# Reviewing a minibinder against a Eubacterium DUF952 protein

The surface covered on this target, a DUF952 domain-containing protein from Eubacterium, consists mostly of loops and helical segments. One stretch mixes acidic and hydrophobic side chains, a neighbouring helix presents glutamine and tryptophan, and a glycine-containing loop lies to one side. An 85-residue minibinder meets this surface with four strands and their adjoining loops.

Target sequence: MFIIHSLKESDWNECKDKKYYGDFSINKFGFIHCSEISTYQWVAPNFKNETEKMVLLVIDTDKLENKVVWEDLRNCGVKYPHIYGLLNISAVVDVVLHLWSDDKEWIVNEELLKYNNES

Starting binder: MEVTIRVIAQVGKYVQLKLEVKYDNGERDYVGFILYQFETDKFLHMLMRYADPSDKKVINALFEEHKEELRKVAKEYLAERAKEQ

In silico complex, binder last:
């Protein structure tokens, strides 16, 4: 199945040619924050004031070296996938732009639709 | 019950909409994006019951209840954009 992770395009460009990503996230939180496409609509507002370009990494969970756990750590009623360990870059199957409407709503790129997990 | 439908953007061959539904009976709000594929007349919705995404049957019934209004709003938006060219 597919999960997504948002980050600044500059941070992705620094790590895309390496083997692993997520040293900061592991050191600060103990895991890498991810979402599914449908739940990212609730995460995106946290970045509406970001001035740098952002991207979404599309991650194939079948290719991950470290385990993924769906958790609701904030007791908000939504479980999010968390990667417990570094992200092996080889699990990233696509990178798409994080697009915004004029009203600062997240735009779901057409490129993401093929990665939507069926419910 | 309060219902709000808003257009977010046209994204290529889709109109992205946002549906918000609030109930007075103590049930939670439903919120989410709906993508309307105007060339095929198909929908993909990402509606969730606020804080309870496991209510898929209720959520799908909610989508079906508002499907015609979602289509109307999207088509009116597309028609207005065509006039502005």
């Amino acid at each position: 199945m597919f999960i997504i992770h948002s980050l600044k395009e500059s941070d992705w460009n620094e790590c895309k040619d390496k083997k692993y990503y997520g040293d900061f996230s592991i050191n600060k939180f103990g895991f890498i924050h991810c979402s599914e496409i449908s739940t990212y609509q609730w995460v995106a507002p946290n970045f509406k004031n970001e001035t740098e370009k952002m991207v979404l990494l599309v991650i194939d969970t079948d290719k991950l070296e470290n385990k993924v756990v769906w958790e609701d750590l904030r007791n908000c009623g939504v479980k999010y996938p968390h990667i417990y360990g570094l992200l092996n870059i080889s699990a990233v199957v696509d990178v798409v732009l994080h697009l915004w409407s004029d009203d600062k709503e997240w735009i779901v790129n057409e490129e993401l639709l093929k990665y939507n997990n069926e419910s | 019950m309060e219902v709000t439908i808003r257009v977010i953007a046209q994204v290529g061959k889709y109109v992205q909409l946002k549906l918000e539904v609030k109930y007075d009976n103590g049930e939670r709000d439903y919120v989410g994006f709906i993508l309307y594929q105007f060339e095929t007349d198909k929908f993909l919705h990402m509606l969730m019951r606020y804080a309870d995404p496991s209510d898929k049957k209720v959520i799908n019934a909610l989508f079906e209840e508002h499907k015609e209004e979602l289509r109307k709003v999207a088509k009116e938006y597309l028609a207005e954009r065509a006039k502005e060219q």

All structures and changes in binding described here come from computation, and none has been checked by experiment. Each design is built from and compared with the reference, the best binder so far, beginning with the starting sequence. Substitutions are always in the binder, and target residues are labelled as such.

## Design 1: Gln16 to Tyr, Met46 to Ile, Arg49 to Val

In the reference, Gln16 on the second strand hydrogen-bonds to the backbone of target Trp106 and Val108. Met46 on the fourth rests against target Ile37, Ser38 and Val108, while loop residue Arg49 has no stable partner.

The three substitutions seem to diminish predicted affinity sharply. No reliable pose emerges, so new contacts cannot be read. Losing the glutamine's hydrogen bonds is one plausible cause.

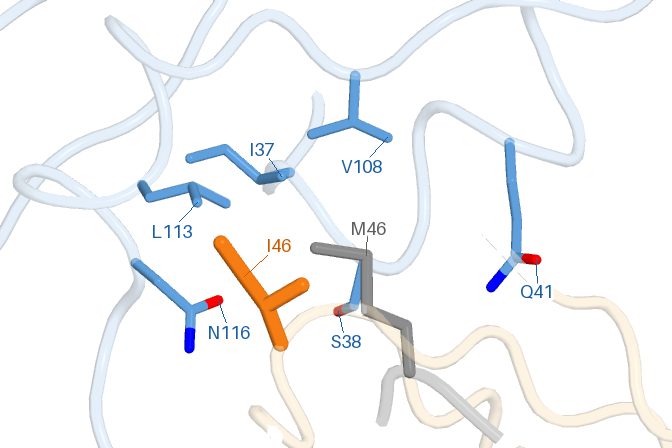
Met46 to Ile, overlaid on the reference pose near target Ile37, Ser38 and Val108, with the old side chain gray, the new orange and the target blue. Each close-up shows one of several predicted models, with close polar atoms joined by dashes; the text counts only contacts that most of the models share.

## Design 2: Val31 to Glu, Tyr50 to Gly

Both positions lie in loops, and neither makes lasting contact with the target. When glutamate and glycine are introduced into the reference, predicted binding is left essentially unchanged.

Glu31 only grazes target Trp42, which gains a contact with binder Arg49 and loses one with binder Met48. Such exchanges may cancel out, and the pair is not kept.

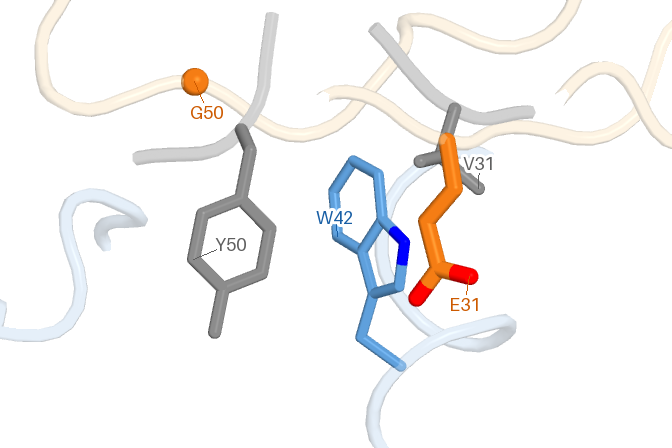
Tyr50 to Gly and Val31 to Glu, with target Trp42.

## Design 3: Val11 to Leu, Leu35 to Phe

Two hydrophobic residues grow: Val11 on the first strand, touching target Ile107 and Glu110, and Leu35 on the third, touching target Leu113. As for this pair, the binder is predicted to end up binding about as well as before.

Leu11 meets target Ile107 and Asn109, and Phe35 adds target Val108. The extra bulk apparently fits without benefit, and the reference stays.

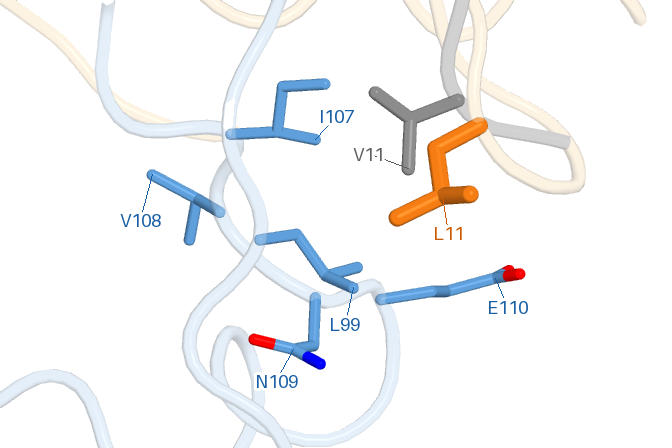
Val11 to Leu beside target Ile107, Asn109 and Glu110.

## Design 4: Gly12 to Met, Tyr14 to Ser, Asp52 to Asn

Tyr14 on the second strand leans on target Leu113. In the loops, Gly12 brushes target Glu110 and Asp52 has no regular partner. Replacing all three makes computed binding weaker.

Met12 now lies against target Glu110, but Ser14 no longer reaches the target. The lost aromatic cover over target Leu113 probably outweighs the new contact.

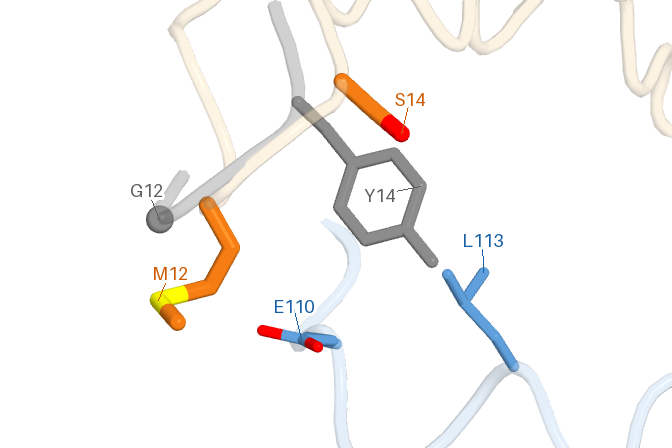
Tyr14 to Ser and Gly12 to Met, with target Glu110 and Leu113.

## Design 5: Val11 to Tyr, Gly32 to Leu, Pro53 to Leu

Val11 contacts target Ile107 and Glu110, loop residue Gly32 skims target Gln41, and helical Pro53 stands clear. In the presence of the three larger residues, modelled binding appears diminished.

Tyr11 meets target Leu99 and Ile107, while the leucines contribute little contact. Binder Phe33 loses its backbone hydrogen bond to target Gln41, perhaps because replacing the adjacent glycine constrains the loop.

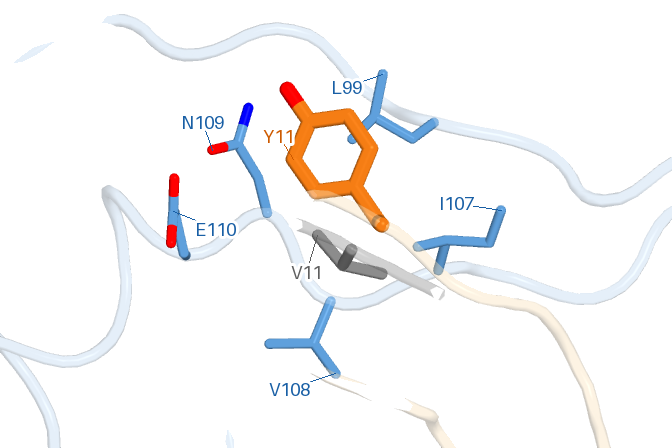
Val11 to Tyr near target Leu99, Ile107 and Glu110.

## Design 6: Gln16 to Glu, Lys56 to Ala

Gln16, bonded to the backbone of target Trp106 and Val108, becomes an acid of similar shape. Helical Lys56, which barely reaches target Ser119, is shortened. The pair seems to diminish predicted affinity greatly.

Glu16 bonds to target Gln41 and Val108 but loses target Trp106, as does binder Phe33. A carboxylate cannot donate a hydrogen bond as an amide does, and it adds negative charge near an acidic stretch. That makes Glu16 the likelier cause, though it is not tested alone.

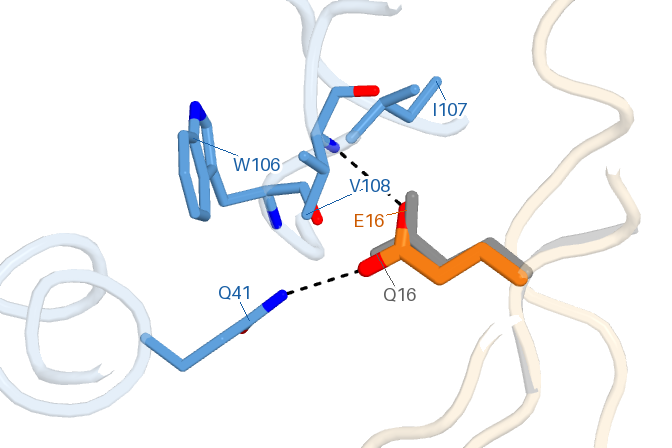
Gln16 to Glu among target Gln41, Trp106, Ile107 and Val108.

## Design 7: Arg6 to Lys, Val11 to Leu, Lys13 to Arg

Arg6 on the first strand forms a salt bridge with target Glu105. Val11 touches target Ile107 and Glu110, and loop residue Lys13 grazes the latter. When these conservative substitutions enter the reference, predicted binding is weakened.

Lys6 switches to target Asp103, Arg13 pairs with target Glu110, and Leu11 meets target Leu99 and Ile107. These reasonable-looking contacts do not explain the decline.

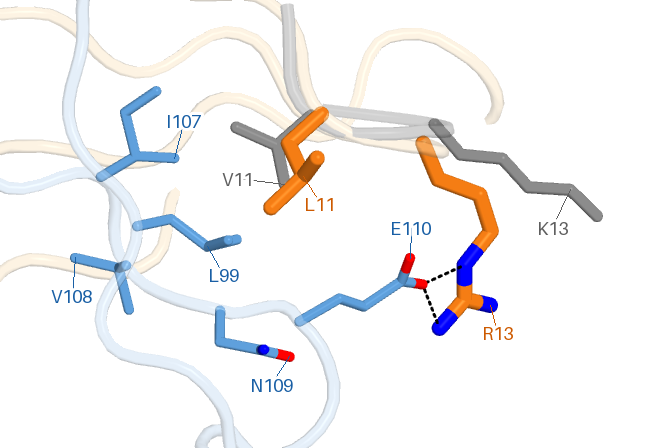
Val11 to Leu and Lys13 to Arg, with target Leu99, Ile107 and Glu110.

## Design 8: Arg6 to Tyr, Ile8 to Asn, Gln16 to Ile

Arg6 and its strand neighbour Ile8 both engage target Glu105, and Gln16 bonds to the target backbone just beyond. As for this combination, the binder ends up binding far worse in the prediction.

Its placement is too uncertain to assign contacts. Tyrosine lacks the charge and isoleucine the amide, so two polar attachments probably disappear together.

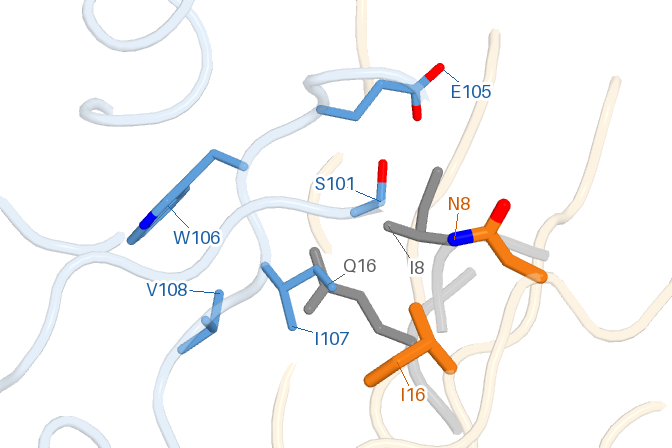
Gln16 to Ile and Ile8 to Asn, with target Glu105, Trp106 and Val108.

## Design 9: Ile8 to Lys, Val11 to Phe, Lys18 to Gln

Ile8 rests on target Glu105, with which Lys18 on the second strand forms a salt bridge. Val11 touches target Ile107 and Glu110. Changing all three makes predicted binding much weaker.

No dependable complex is obtained. A lysine at position 8 apparently cannot stand in for the one removed, although the bulky Phe11 could also be responsible.

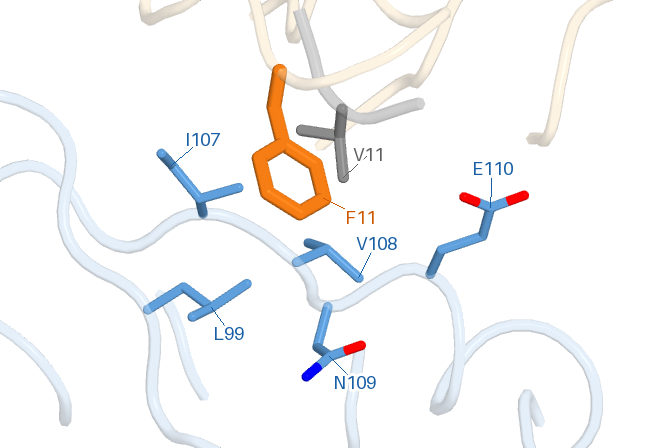
Val11 to Phe near target Ile107, Val108 and Glu110.

## Design 10: Ile8 to Asn, Lys18 to Thr

Two partners of target Glu105, the nonpolar Ile8 and the charged Lys18, become small, neutral polar residues. In their presence, computed binding appears severely diminished.

The pose is again unresolved. With Val11 untouched this time, the result points more directly to the contacts around target Glu105, without separating packing from charge.

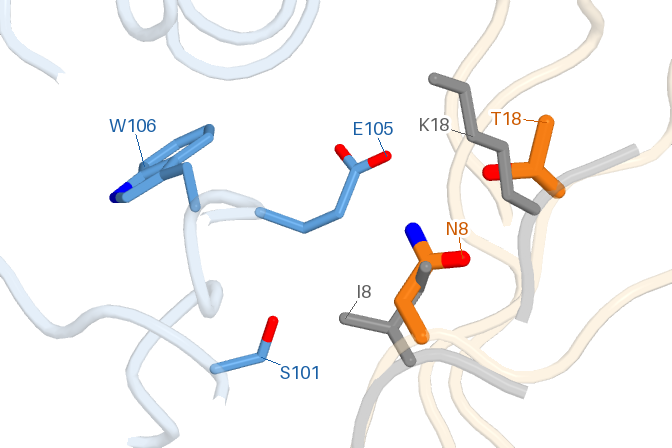
Ile8 to Asn and Lys18 to Thr, overlaid on the reference pose near target Ser101, Glu105 and Trp106.

## Design 11: Met48 to Val, Ala51 to Thr

In the loop after the fourth strand, Met48 spreads over target Ser38, Thr39, Trp42 and Val78, and Ala51 touches target Gly77. The two branched replacements seem to leave predicted affinity intact.

Val48 retains only target Trp42, and Thr51 scarcely reaches target Gly77. The methionine's broad contact may therefore be worth less than it looks. Neither substitution is carried forward.

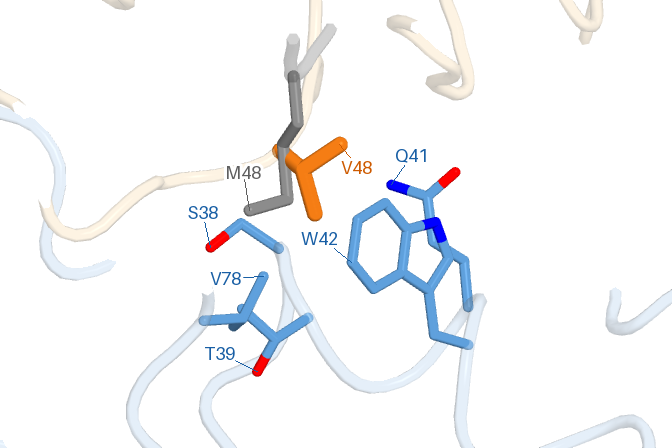
Met48 to Val beside target Ser38, Thr39, Trp42 and Val78.

## Design 12: Lys18 to Asn, Leu35 to Ile

Lys18 pairs with target Glu105, and Leu35 sits against target Leu113. When asparagine and isoleucine take their places, modelled binding is weakened.

Asn18 merely brushes target Gln41, Ile35 hardly touches target Leu113, and binder Phe33 loses its backbone bond to target Gln41. The missing salt bridge and looser packing may both contribute.

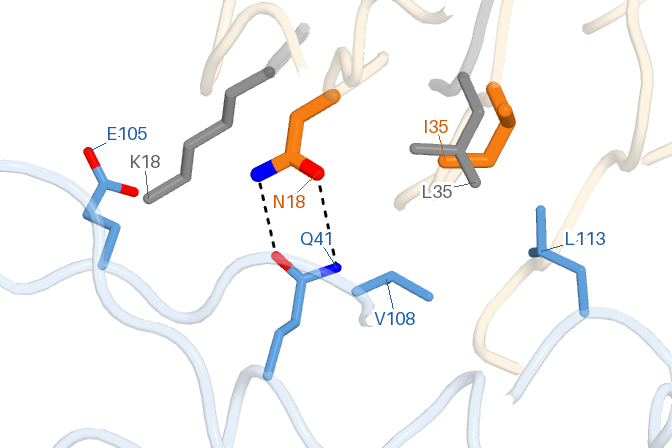
Leu35 to Ile and Lys18 to Asn, with target Gln41, Glu105 and Leu113.

## Design 13: Ala9 to Phe, Gln16 to Tyr, Phe33 to Thr

Ala9 on the first strand touches target Ile107, and Gln16 bonds to the flanking target backbone. Phe33 on the third strand lies against target Gln41 and Trp106. As for these substitutions, the binder is expected to end up binding far worse.

There is no trustworthy pose to inspect. Crowding at positions 9 and 16, lost hydrogen bonds and a gap at position 33 are all possible causes.

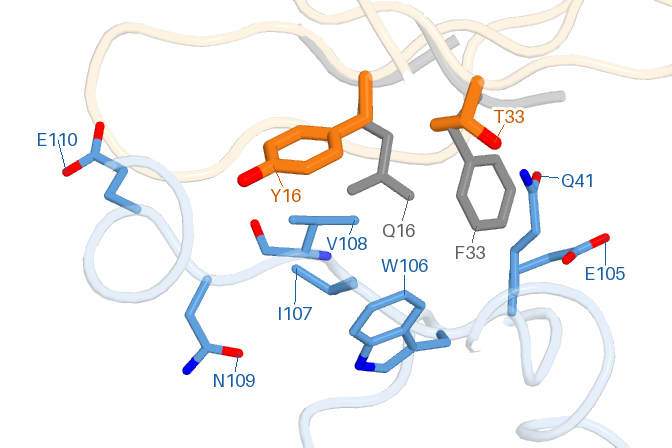
Gln16 to Tyr and Phe33 to Thr, overlaid on the reference pose near target Gln41, Trp106 and Val108.

## Design 14: Ala51 to Val, Asp55 to Lys

Ala51 rests on target Gly77, while Asp55 in the helix has no lasting target contact. Substituting both makes predicted binding much stronger, and this design becomes the reference.

Val51 nestles against target Asp72, Gly77 and Lys79 and forms a main-chain hydrogen bond with that glycine. Binder Lys18 and Tyr30 gain contact with target Trp42, Val11 shifts from target Ile107 to Val108, and binder Phe33 gives up its backbone bond to target Gln41. Valine may seat the loop better than the similarly shaped but polar threonine of design 11. Lys55 still lacks a partner, but its charge could help at a distance, so neither substitution earns sole credit.

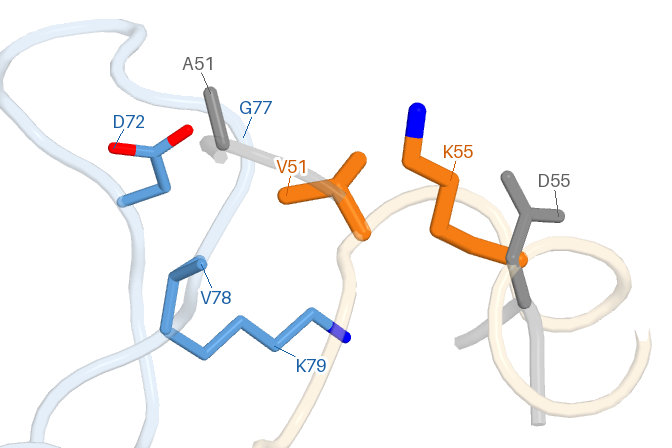
Ala51 to Val and Asp55 to Lys, with the earlier binder overlaid on the new pose near target Asp72, Gly77 and Lys79.

## Design 15: Val11 to Leu, Lys13 to Thr, Tyr30 to Phe

Val11 now contacts target Val108 and Glu110, Lys13 grazes target Glu110, and loop residue Tyr30 leans on target Trp42. In the presence of these substitutions, predicted binding appears diminished.

Leu11 moves to target Ile107 and Thr13 bonds to target Glu110, but binder Phe30 and Lys18 both lose target Trp42. Since Leu11 is tolerated in design 3, uncovering the tryptophan is a plausible explanation.

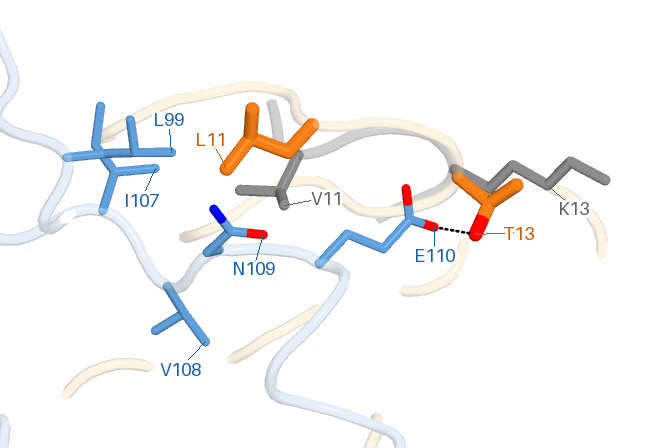
Val11 to Leu and Lys13 to Thr, with target Ile107, Val108 and Glu110.

## Design 16: Arg6 to Lys, Met48 to Gly, Tyr50 to Leu

Arg6 pairs with target Glu105, Met48 covers target Ser38, Thr39, Trp42 and Val78, and Tyr50 now touches target Val78. Together the substitutions seem to enhance predicted affinity, and all three pass into the reference.

Lys6 bridges both target Asp103 and Glu105, whereas in design 7 it holds only the aspartate. Leu50 makes glancing contacts, and the Gly48 backbone bonds to target Ser38. Binder Val31 and the Gly32 backbone engage target Trp42. Removing the methionine may let these loops settle against the target helix, though the contributions cannot be separated.

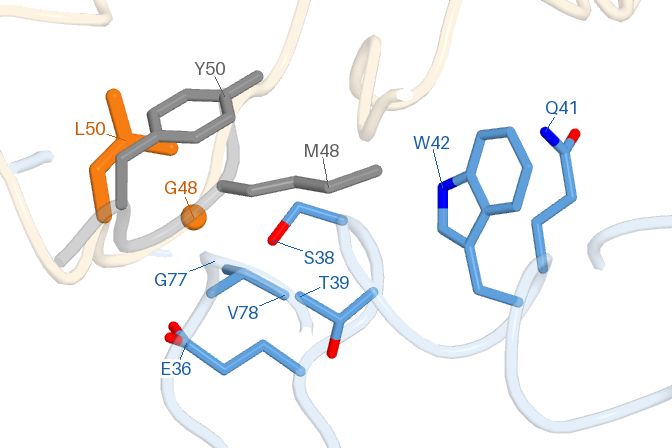
Met48 to Gly and Tyr50 to Leu, with target Ser38, Trp42 and Val78.

## Design 17: Gly12 to Lys, Phe33 to His, Arg49 to His

Phe33 now sits among target Ile37, Ser38, Gln41, Trp106 and Val108. Arg49 lies on target Trp70 and shares a main-chain hydrogen bond with target Lys79, while Gly12 skims target Glu110. When all three are replaced, computed binding is greatly weakened.

His33 keeps most of its neighbours and bonds to the backbone of target Ile37. His49 trades both partners for target Glu36, and Lys12 adds little. A polar ring in a largely hydrophobic site and the lost loop contacts could each be costly.

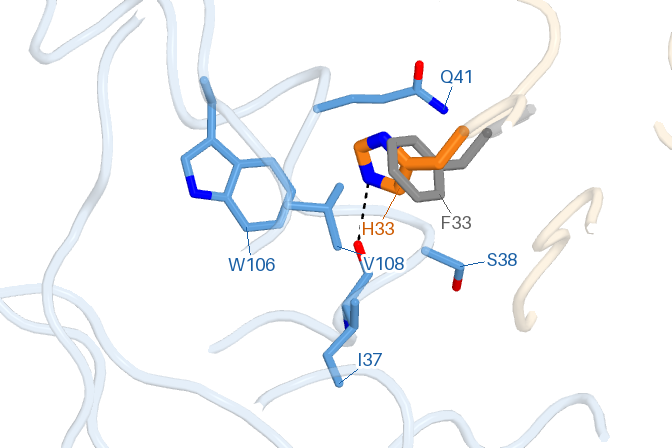
Phe33 to His among target Ile37, Gln41, Trp106 and Val108.

## Design 18: Val11 to Ala, Phe33 to Ala, Arg49 to Gln

Three side chains shrink: Val11 at target Val108 and Glu110, Phe33 in the site lined by target Trp106, and Arg49 on target Trp70. As for this set, the binder ends up with far worse predicted binding.

Gln49 preserves the arginine's contacts, but Ala33 offers only a backbone bond to target Gln41, and Ala11 barely reaches the surface. Lost hydrophobic packing, especially at position 33, is the likeliest reason.

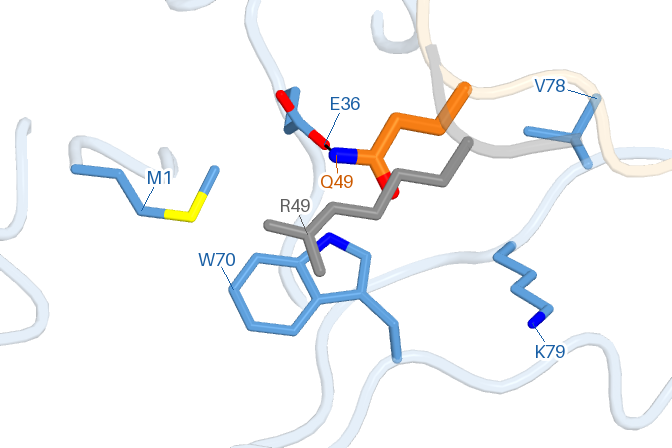
Arg49 to Gln beside target Trp70, Val78 and Lys79.

## What this target wants from a binder

The best binder is design 16, predicted to bind far better than the start. It carries Arg6 to Lys, Met48 to Gly, Tyr50 to Leu, Ala51 to Val and Asp55 to Lys.

Final binder: MEVTIKVIAQVGKYVQLKLEVKYDNGERDYVGFILYQFETDKFLHMLGRLVDPSKKKVINALFEEHKEELRKVAKEYLAERAKEQ

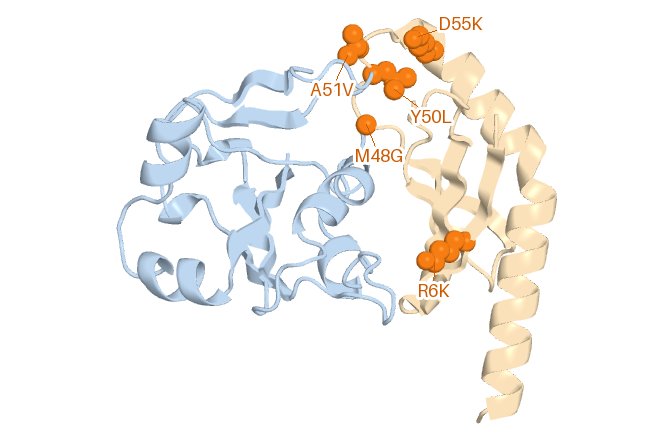
The final complex, with the target pale blue, the binder pale orange and side chains that differ from the start as orange spheres.

Because every design combines substitutions, preferences at single positions remain inferences. On the strands, the predictions favor a glutamine at position 16 to bond with the backbone of target Trp106 and Val108, and a nonpolar aromatic ring at position 33 between those residues and the target helix. They favor positive charges at positions 6 and 18, with Ile8 alongside, facing target Asp103 and Glu105, and sizeable hydrophobic or aromatic side chains at 14 and 35 over target Leu113.

In the loops, they favor Tyr30 against target Trp42, glycine at 32 and 48, where the backbone bonds to the target helix, and valine at 51 against target Gly77, accompanied by Lys55. They argue against replacing Gln16, neutralizing Lys18, or making Phe33 smaller or more polar. Extra bulk at position 11 brings no predicted gain, nor do designs that add contacts to target Glu110 from positions 12 or 13.